The target is a C2H2-type zinc finger from Nosema.

Target sequence: MIFCLLCKKNLKNKNAWIAHENTDKHKENFSSSDLKTIFRINFISLIYKYNEFKDIVSIYKEFLQKYNLSFKMAGYKNLEEINLAENVAIRREGGIVYVKGFGNYFDEKREFKIEIKFNNLI

Starting minibinder: SEEEAQERLKRIRQRLNKGLEAVLEGVSSEEVKERIRQVYKAAFLAAYMILQRELHPELYEEELQQ

Folding the sequences together gives this model.
Amino acid sequence: MIFCLLCKKNLKNKNAWIAHENTDKHKENFSSSDLKTIFRINFISLIYKYNEFKDIVSIYKEFLQKYNLSFKMAGYKNLEEINLAENVAIRREGGIVYVKGFGNYFDEKREFKIEIKFNNLI
Amino acid sequence: SEEEAQERLKRIRQRLNKGLEAVLEGVSSEEVKERIRQVYKAAFLAAYMILQRELHPELYEEELQQ
């Protein structure tokens, strides 16, 4: 028995859950585009924190610790699918992806940045 | 339990709605207000996903293996 907390609906099994996720009812209550936007903005903010090239996986692990929100939960297939702002430099060396922020992404793009402290909410 | 998770999510929604109401009082721009509402909606959805994973971890086994 699987219960959807968002729609308050009982489902028999995982297959029924997958079918439920694709219903108009669930999609009306859930917007992956909003989660993708919030994930992207806060992930870029964390990239900007270090002011040096950092392994993107290391930044993501820190993001997970802070926000408890995985890229899959936000609706991304992988970290590379995240549309990073053009003010984020990317280097690929030895199979590792390094990223660094430069410029005034938040000032120049006028995107709203919000830090959400999930630990206090949960 | 299902009942505990529902009560937690209800309390989280109540806290988020109260915080949103307070923040919007200081904002005059309708464009900025709408962006703030979208952020609070996304915060609720993130809380939902966290609690959903705790209640039914079997739905997220592939993510944990990566």

All structures and binding effects described here come from computation, not from measurement.

As far as predicted binding goes, Y60F is beneficial. In the binder's third helix, Y60 only grazes target W17, whereas F60 rests against target M73. Binder R53 also gains contact with M73 and a hydrogen bond to the backbone of target N68. Removing the hydroxyl plausibly lets the ring settle on a nonpolar surface. This variant becomes the parent sequence.

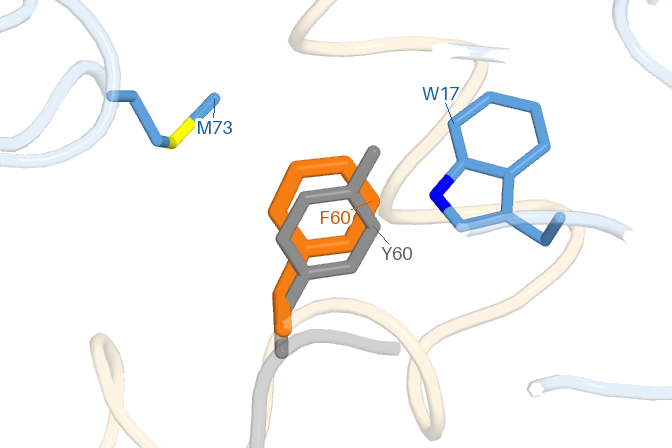
Y60F with target W17 and M73, showing the old side chain in gray, the new one in orange and target residues in blue. The close-ups each come from a single predicted structure, whose polar contacts are dashed; the discussion ignores those that don't recur across predictions.

Per the model, V23R probably does not alter affinity for the target. V23, in the first helix, has no stable contact, and the longer arginine only brushes target R110 and E111, forming no salt bridge. The parent sequence is kept.

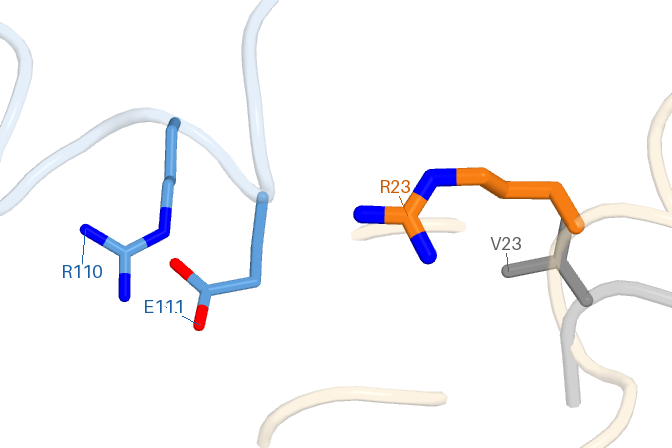
V23R with target R110 and E111.

The A42Y+A46V+L51W variant is expected to lose much of its affinity, and it is discarded. All three sites lie in the second helix, where A42 sits against target D34 and I38, A46 against F118, and L51 loosely near L5 and I122. No reliable bound structure emerges. Every mutation adds bulk, so crowding is a reasonable inference, though none can be blamed individually.

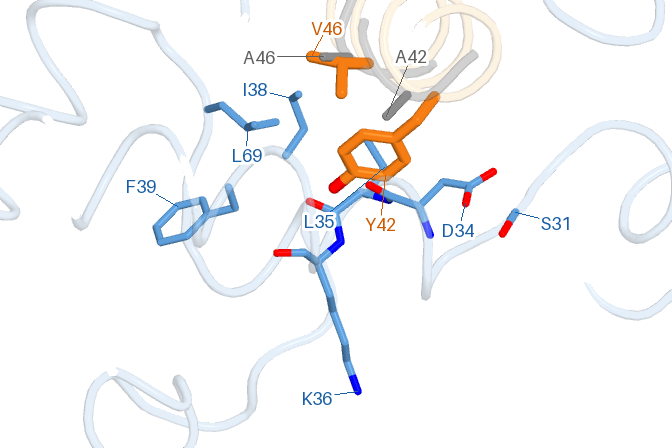
A42Y and A46V overlaid on the earlier pose, with target S31, D34, L35, K36, I38, F39 and L69.

Once R35F+K41R+H56Y is introduced, the design becomes a tighter binder in the model, and the new parent sequence. In the second helix, position 35 trades a salt bridge with target E111 for packing against I38, I41 and K109, while R41 preserves the salt bridge to target D34. Nearby, binder Q38 gains a hydrogen bond to D34. In the loop that follows this helix, Y56 keeps the histidine's contacts with target I2 and F3. Covering two isoleucines with an aromatic ring is an appealing explanation, but this step does not separate the three mutations.

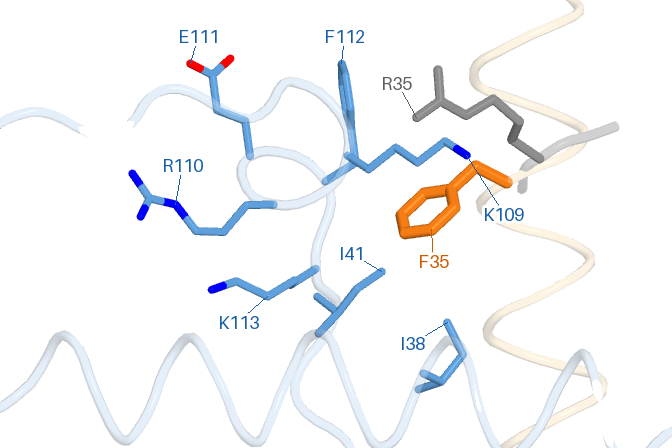
R35F with target I38, I41, K109, R110, E111, F112 and K113.

Variant V32E, assessed against the target, shows no real change in predicted affinity. The second-helix valine leans on target F112, and glutamate gives up that contact without finding another. The contact therefore seems dispensable, and the parent sequence stands.

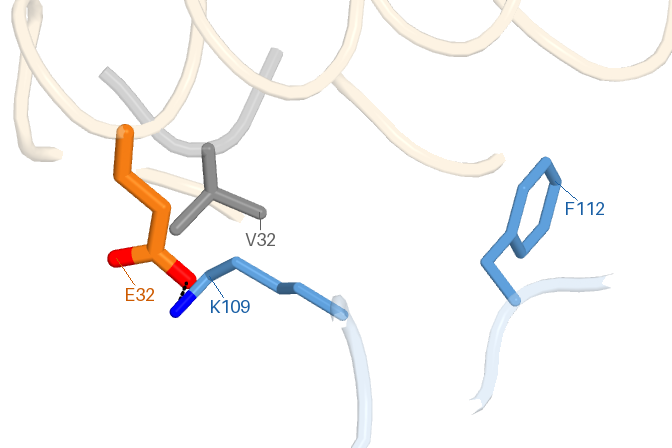
V32E with target K109 and F112.

Next to the current parent sequence, a repeat of V23R is predicted to bind equally well. This time the first-helix arginine lies against target F112, which valine does not reach. An added contact need not bring added affinity, and the mutation is again left out.

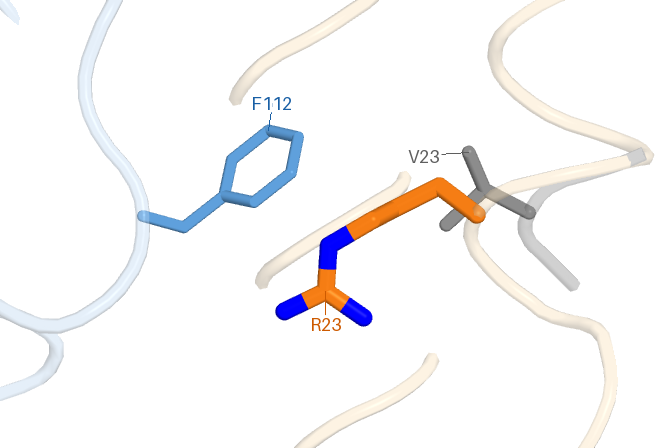
V23R with target F112.

For modelled binding, V32E+Q38S+A43M is detrimental and is not retained. Along the second helix, E32 again loses target F112. Serine is too short to reproduce the hydrogen bond of Q38 to target D34 or its packing on T37, and M43 exchanges the alanine's contact with target I116 for a glancing one with F118. Since V32E alone is neutral, suspicion falls on the other two mutations, or on the combination.

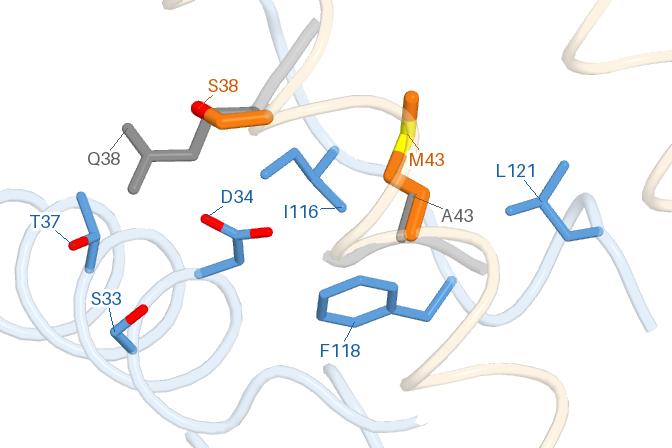
Q38S and A43M with target S33, D34, T37, I116, F118 and L121.

According to the model, Q38M+I50W+R53E probably lowers affinity sharply. No dependable complex is obtained, and the parent sequence stays. In the parent's second helix, Q38 and R53 hydrogen-bond to target D34 and N68 respectively, and I50 fits against target N68, F118 and I122. The variant removes both donors and puts a large ring in a packed site, any of which could be responsible.

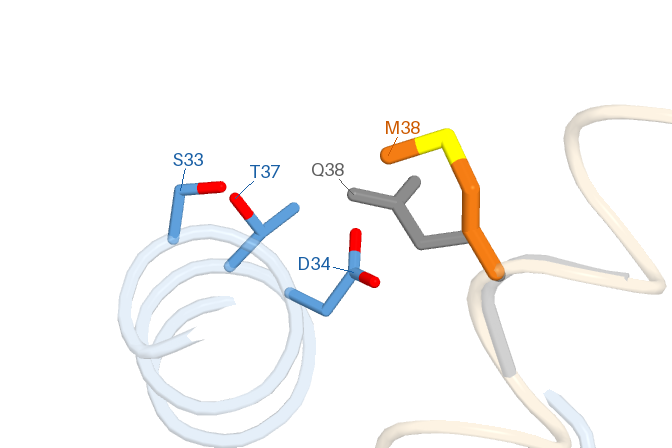
Q38M overlaid on the earlier pose, with target S33, D34 and T37.

The A42H+Q52V+E58D variant is predicted to suffer a large loss of affinity and is set aside, with no credible binding mode. In the second helix, histidine may crowd target L35 and I38, which A42 contacts, and valine cannot supply the hydrogen bonds that Q52 makes to the backbone of target F3 and L5. Third-helix E58 bonds to target K14 through its own backbone, which aspartate could in principle do too. The individual effects remain unresolved.

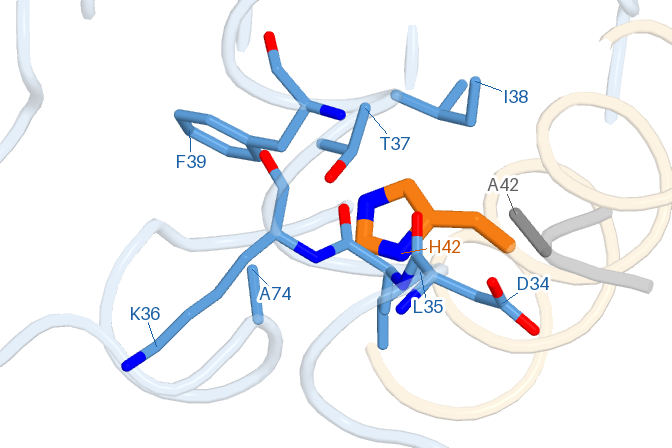
A42H overlaid on the earlier pose, with target D34, L35, K36, T37, I38, F39 and A74.

Once F60L is introduced, the design is computed to be a weaker binder, so phenylalanine stays. Leucine at this third-helix site fails to hold target M73, and binder R53 loses its hydrogen bonds to target N68. Taken with Y60F, this suggests that the site wants the reach of an aromatic ring without the hydroxyl, and that the ring helps position R53.

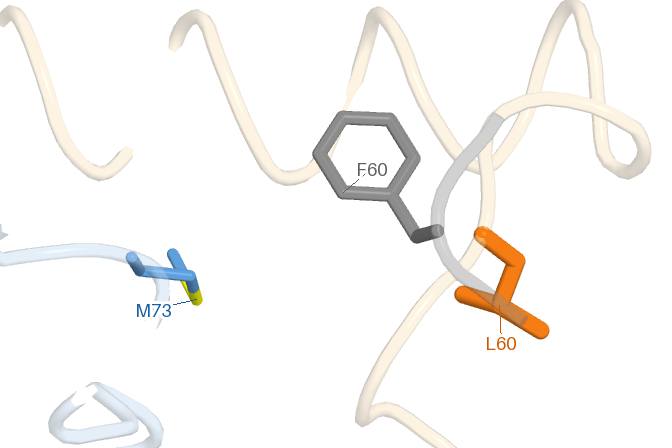
F60L with target M73.

Variant L45M+L55M+E63N gives essentially no change in computed affinity and is not adopted. Both second-helix methionines take over the leucines' contacts, with target F30 and S31 at position 45 and target L5 at position 55. In the third helix, N63 gives up a salt bridge to target K72. That bridge appears nonessential, although new contacts from binder F44, E61 and E62 may compensate.

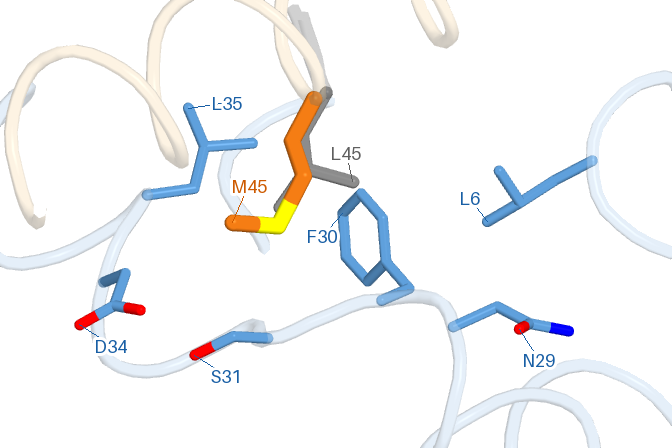
L45M with target L6, N29, F30, S31, D34 and L35.

Next to the parent sequence, the A43W variant binds about equally well in the model. Where the second-helix alanine meets only target I116, tryptophan also reaches I38, Y67 and F118. Binder A42, Y48 and F60 each lose a contact, however, which may cancel the gain. There is apparently room for bulk here, but the mutation is not carried forward.

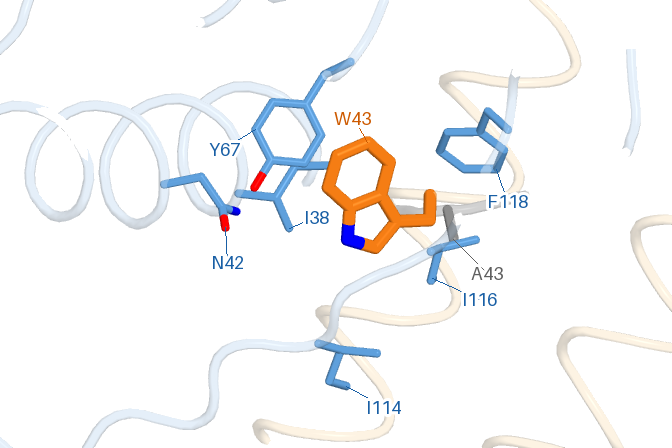
A43W with target I38, N42, Y67, I114, I116 and F118.

As far as predicted binding goes, F35M+Q52L+L59G is strongly detrimental, and it is dropped. The model cannot place this variant with confidence. The second helix loses both the ring that covers target I38 and I41 and the amide that bonds to the backbone of target F3 and L5. In the third helix, glycine removes the side chain that contacts target I2, K14 and W17, and may also destabilize the helix. Both replacements of Q52 accompany large losses, but neither is tested alone.

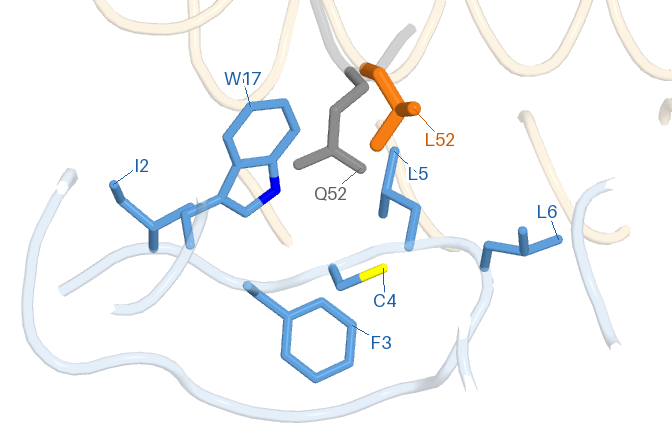
Q52L overlaid on the earlier pose, with target I2, F3, C4, L5, L6 and W17.

Per the model, Y56F probably leaves affinity unchanged. The loop residue still lies against target I2 and F3 but no longer hydrogen-bonds to the F3 backbone. The ring's packing thus seems to matter more than the hydroxyl. The parent sequence keeps its tyrosine.

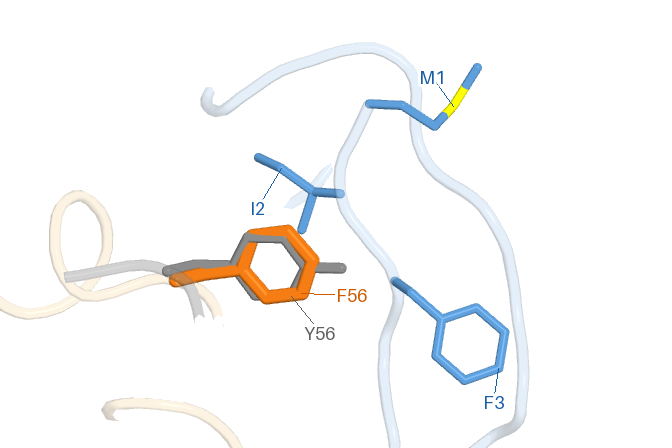
Y56F with target M1, I2 and F3.

The Q6L+R8K+M49L variant is expected to gain affinity, and it becomes the parent sequence. In the first helix, Q6 contacts only target F3, whereas leucine spreads across target F3, L5 and K8. The binder's new K8 loses the arginine's hydrogen bond to the backbone of target I122, and second-helix L49 keeps the methionine's contacts with target F30 and M73. Wider nonpolar packing at position 6 may account for the gain, but the evidence applies only to the set.

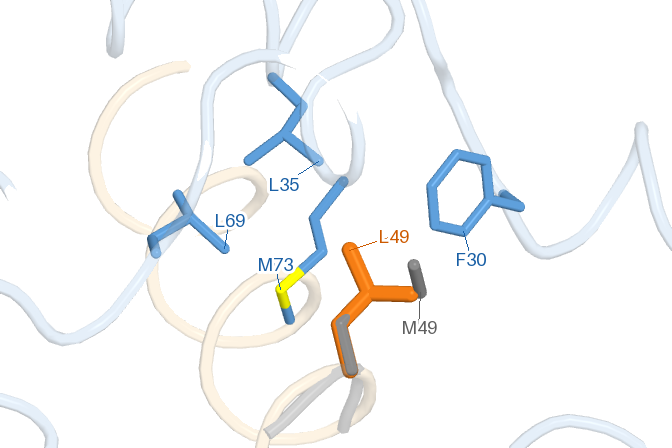
M49L with target F30, L35, L69 and M73.

Once A5D+Q38V+E63K is introduced, the design is predicted to be a far weaker binder, with no trustworthy pose, and it is rejected. Aspartate puts a charge where first-helix A5 meets target L5. Valine removes the second-helix hydrogen bond to target D34, and lysine replaces a third-helix glutamate that contacts target S70 and the positively charged K72. Each is a plausible liability.

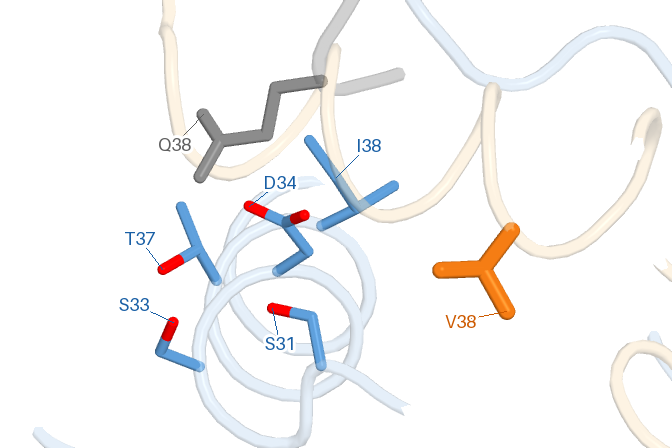
Q38V overlaid on the earlier pose, with target S31, S33, D34, T37 and I38.

Variant R53I shows a large loss in computed affinity and is not kept. In the second helix, R53 hydrogen-bonds to both the backbone and the side chain of target N68 while lying against M73. Isoleucine has neither the length nor the donors to do this, and no convincing complex forms. Because the mutation is made alone, it is direct evidence that the model depends on this arginine.

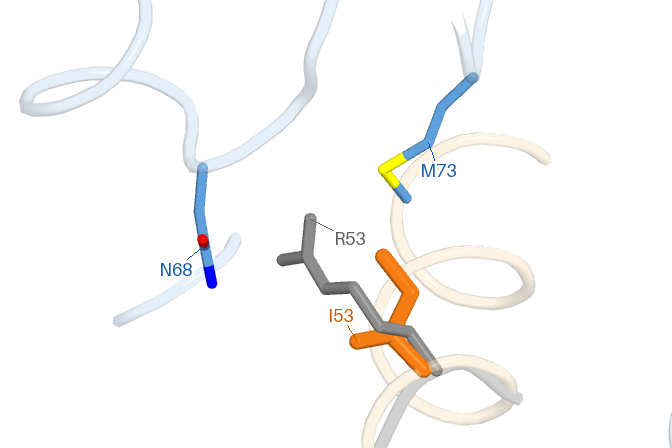
R53I overlaid on the earlier pose, with target N68 and M73.

Next to the parent sequence, the E62K variant is predicted to bind far worse, and glutamate is retained. Third-helix E62 makes only fleeting contact with target K72, yet the variant has no well-defined pose. Repulsion from target lysines is possible, but the contacts alone do not explain so large an effect.

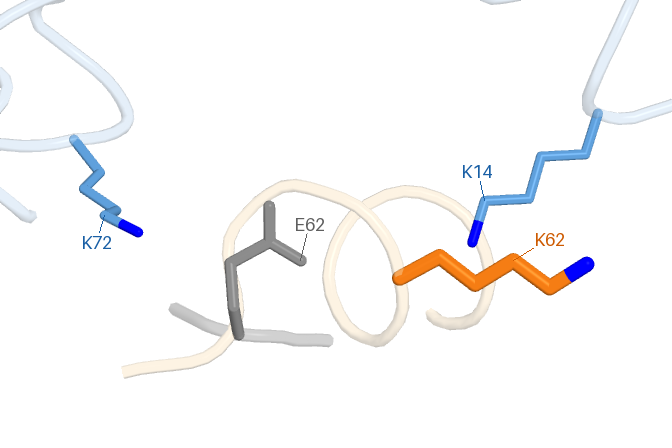
E62K overlaid on the earlier pose, with target K14 and K72.

The best design overall carries Q6L+R8K+R35F+K41R+M49L+H56Y+Y60F. It is predicted to bind far better than the starting minibinder, and its interface is modelled with confidence.

Final sequence: SEEEALEKLKRIRQRLNKGLEAVLEGVSSEEVKEFIRQVYRAAFLAAYLILQRELYPELFEEELQQ

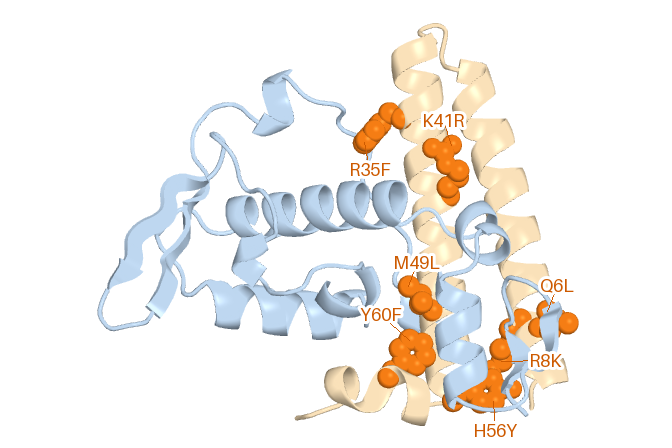
The final complex, with the target in pale blue, the binder in pale orange and side chains that differ from the start as orange spheres.

The predictions favor a binder that covers the target's nonpolar patches and anchors them with a few polar contacts. The best-supported choices are binder R53, bonding to target N68, and F60, resting on target M73. The favored design also places F35 over target I38 and I41, nonpolar A5 and L6 against target L5, L45 and L49 against target F30, a ring at position 56 against target I2 and F3, and L59 against target W17. Its other polar anchors are Q38 and R41 at target D34, and Q52 at the target's N-terminal backbone. Support for most of these comes from grouped mutations or modelled contacts, so it is less certain.

The predictions argue against removing the donors at binder positions 38, 52 and 53, enlarging the close-packed residues at 42, 46 and 50, and placing lysine at 62 or 63, near target K72. Of these warnings, only those for 53 and 62 rest on single mutations. The changes tried singly at binder positions 23, 32 and 43 are tolerated, but offer no predicted gain.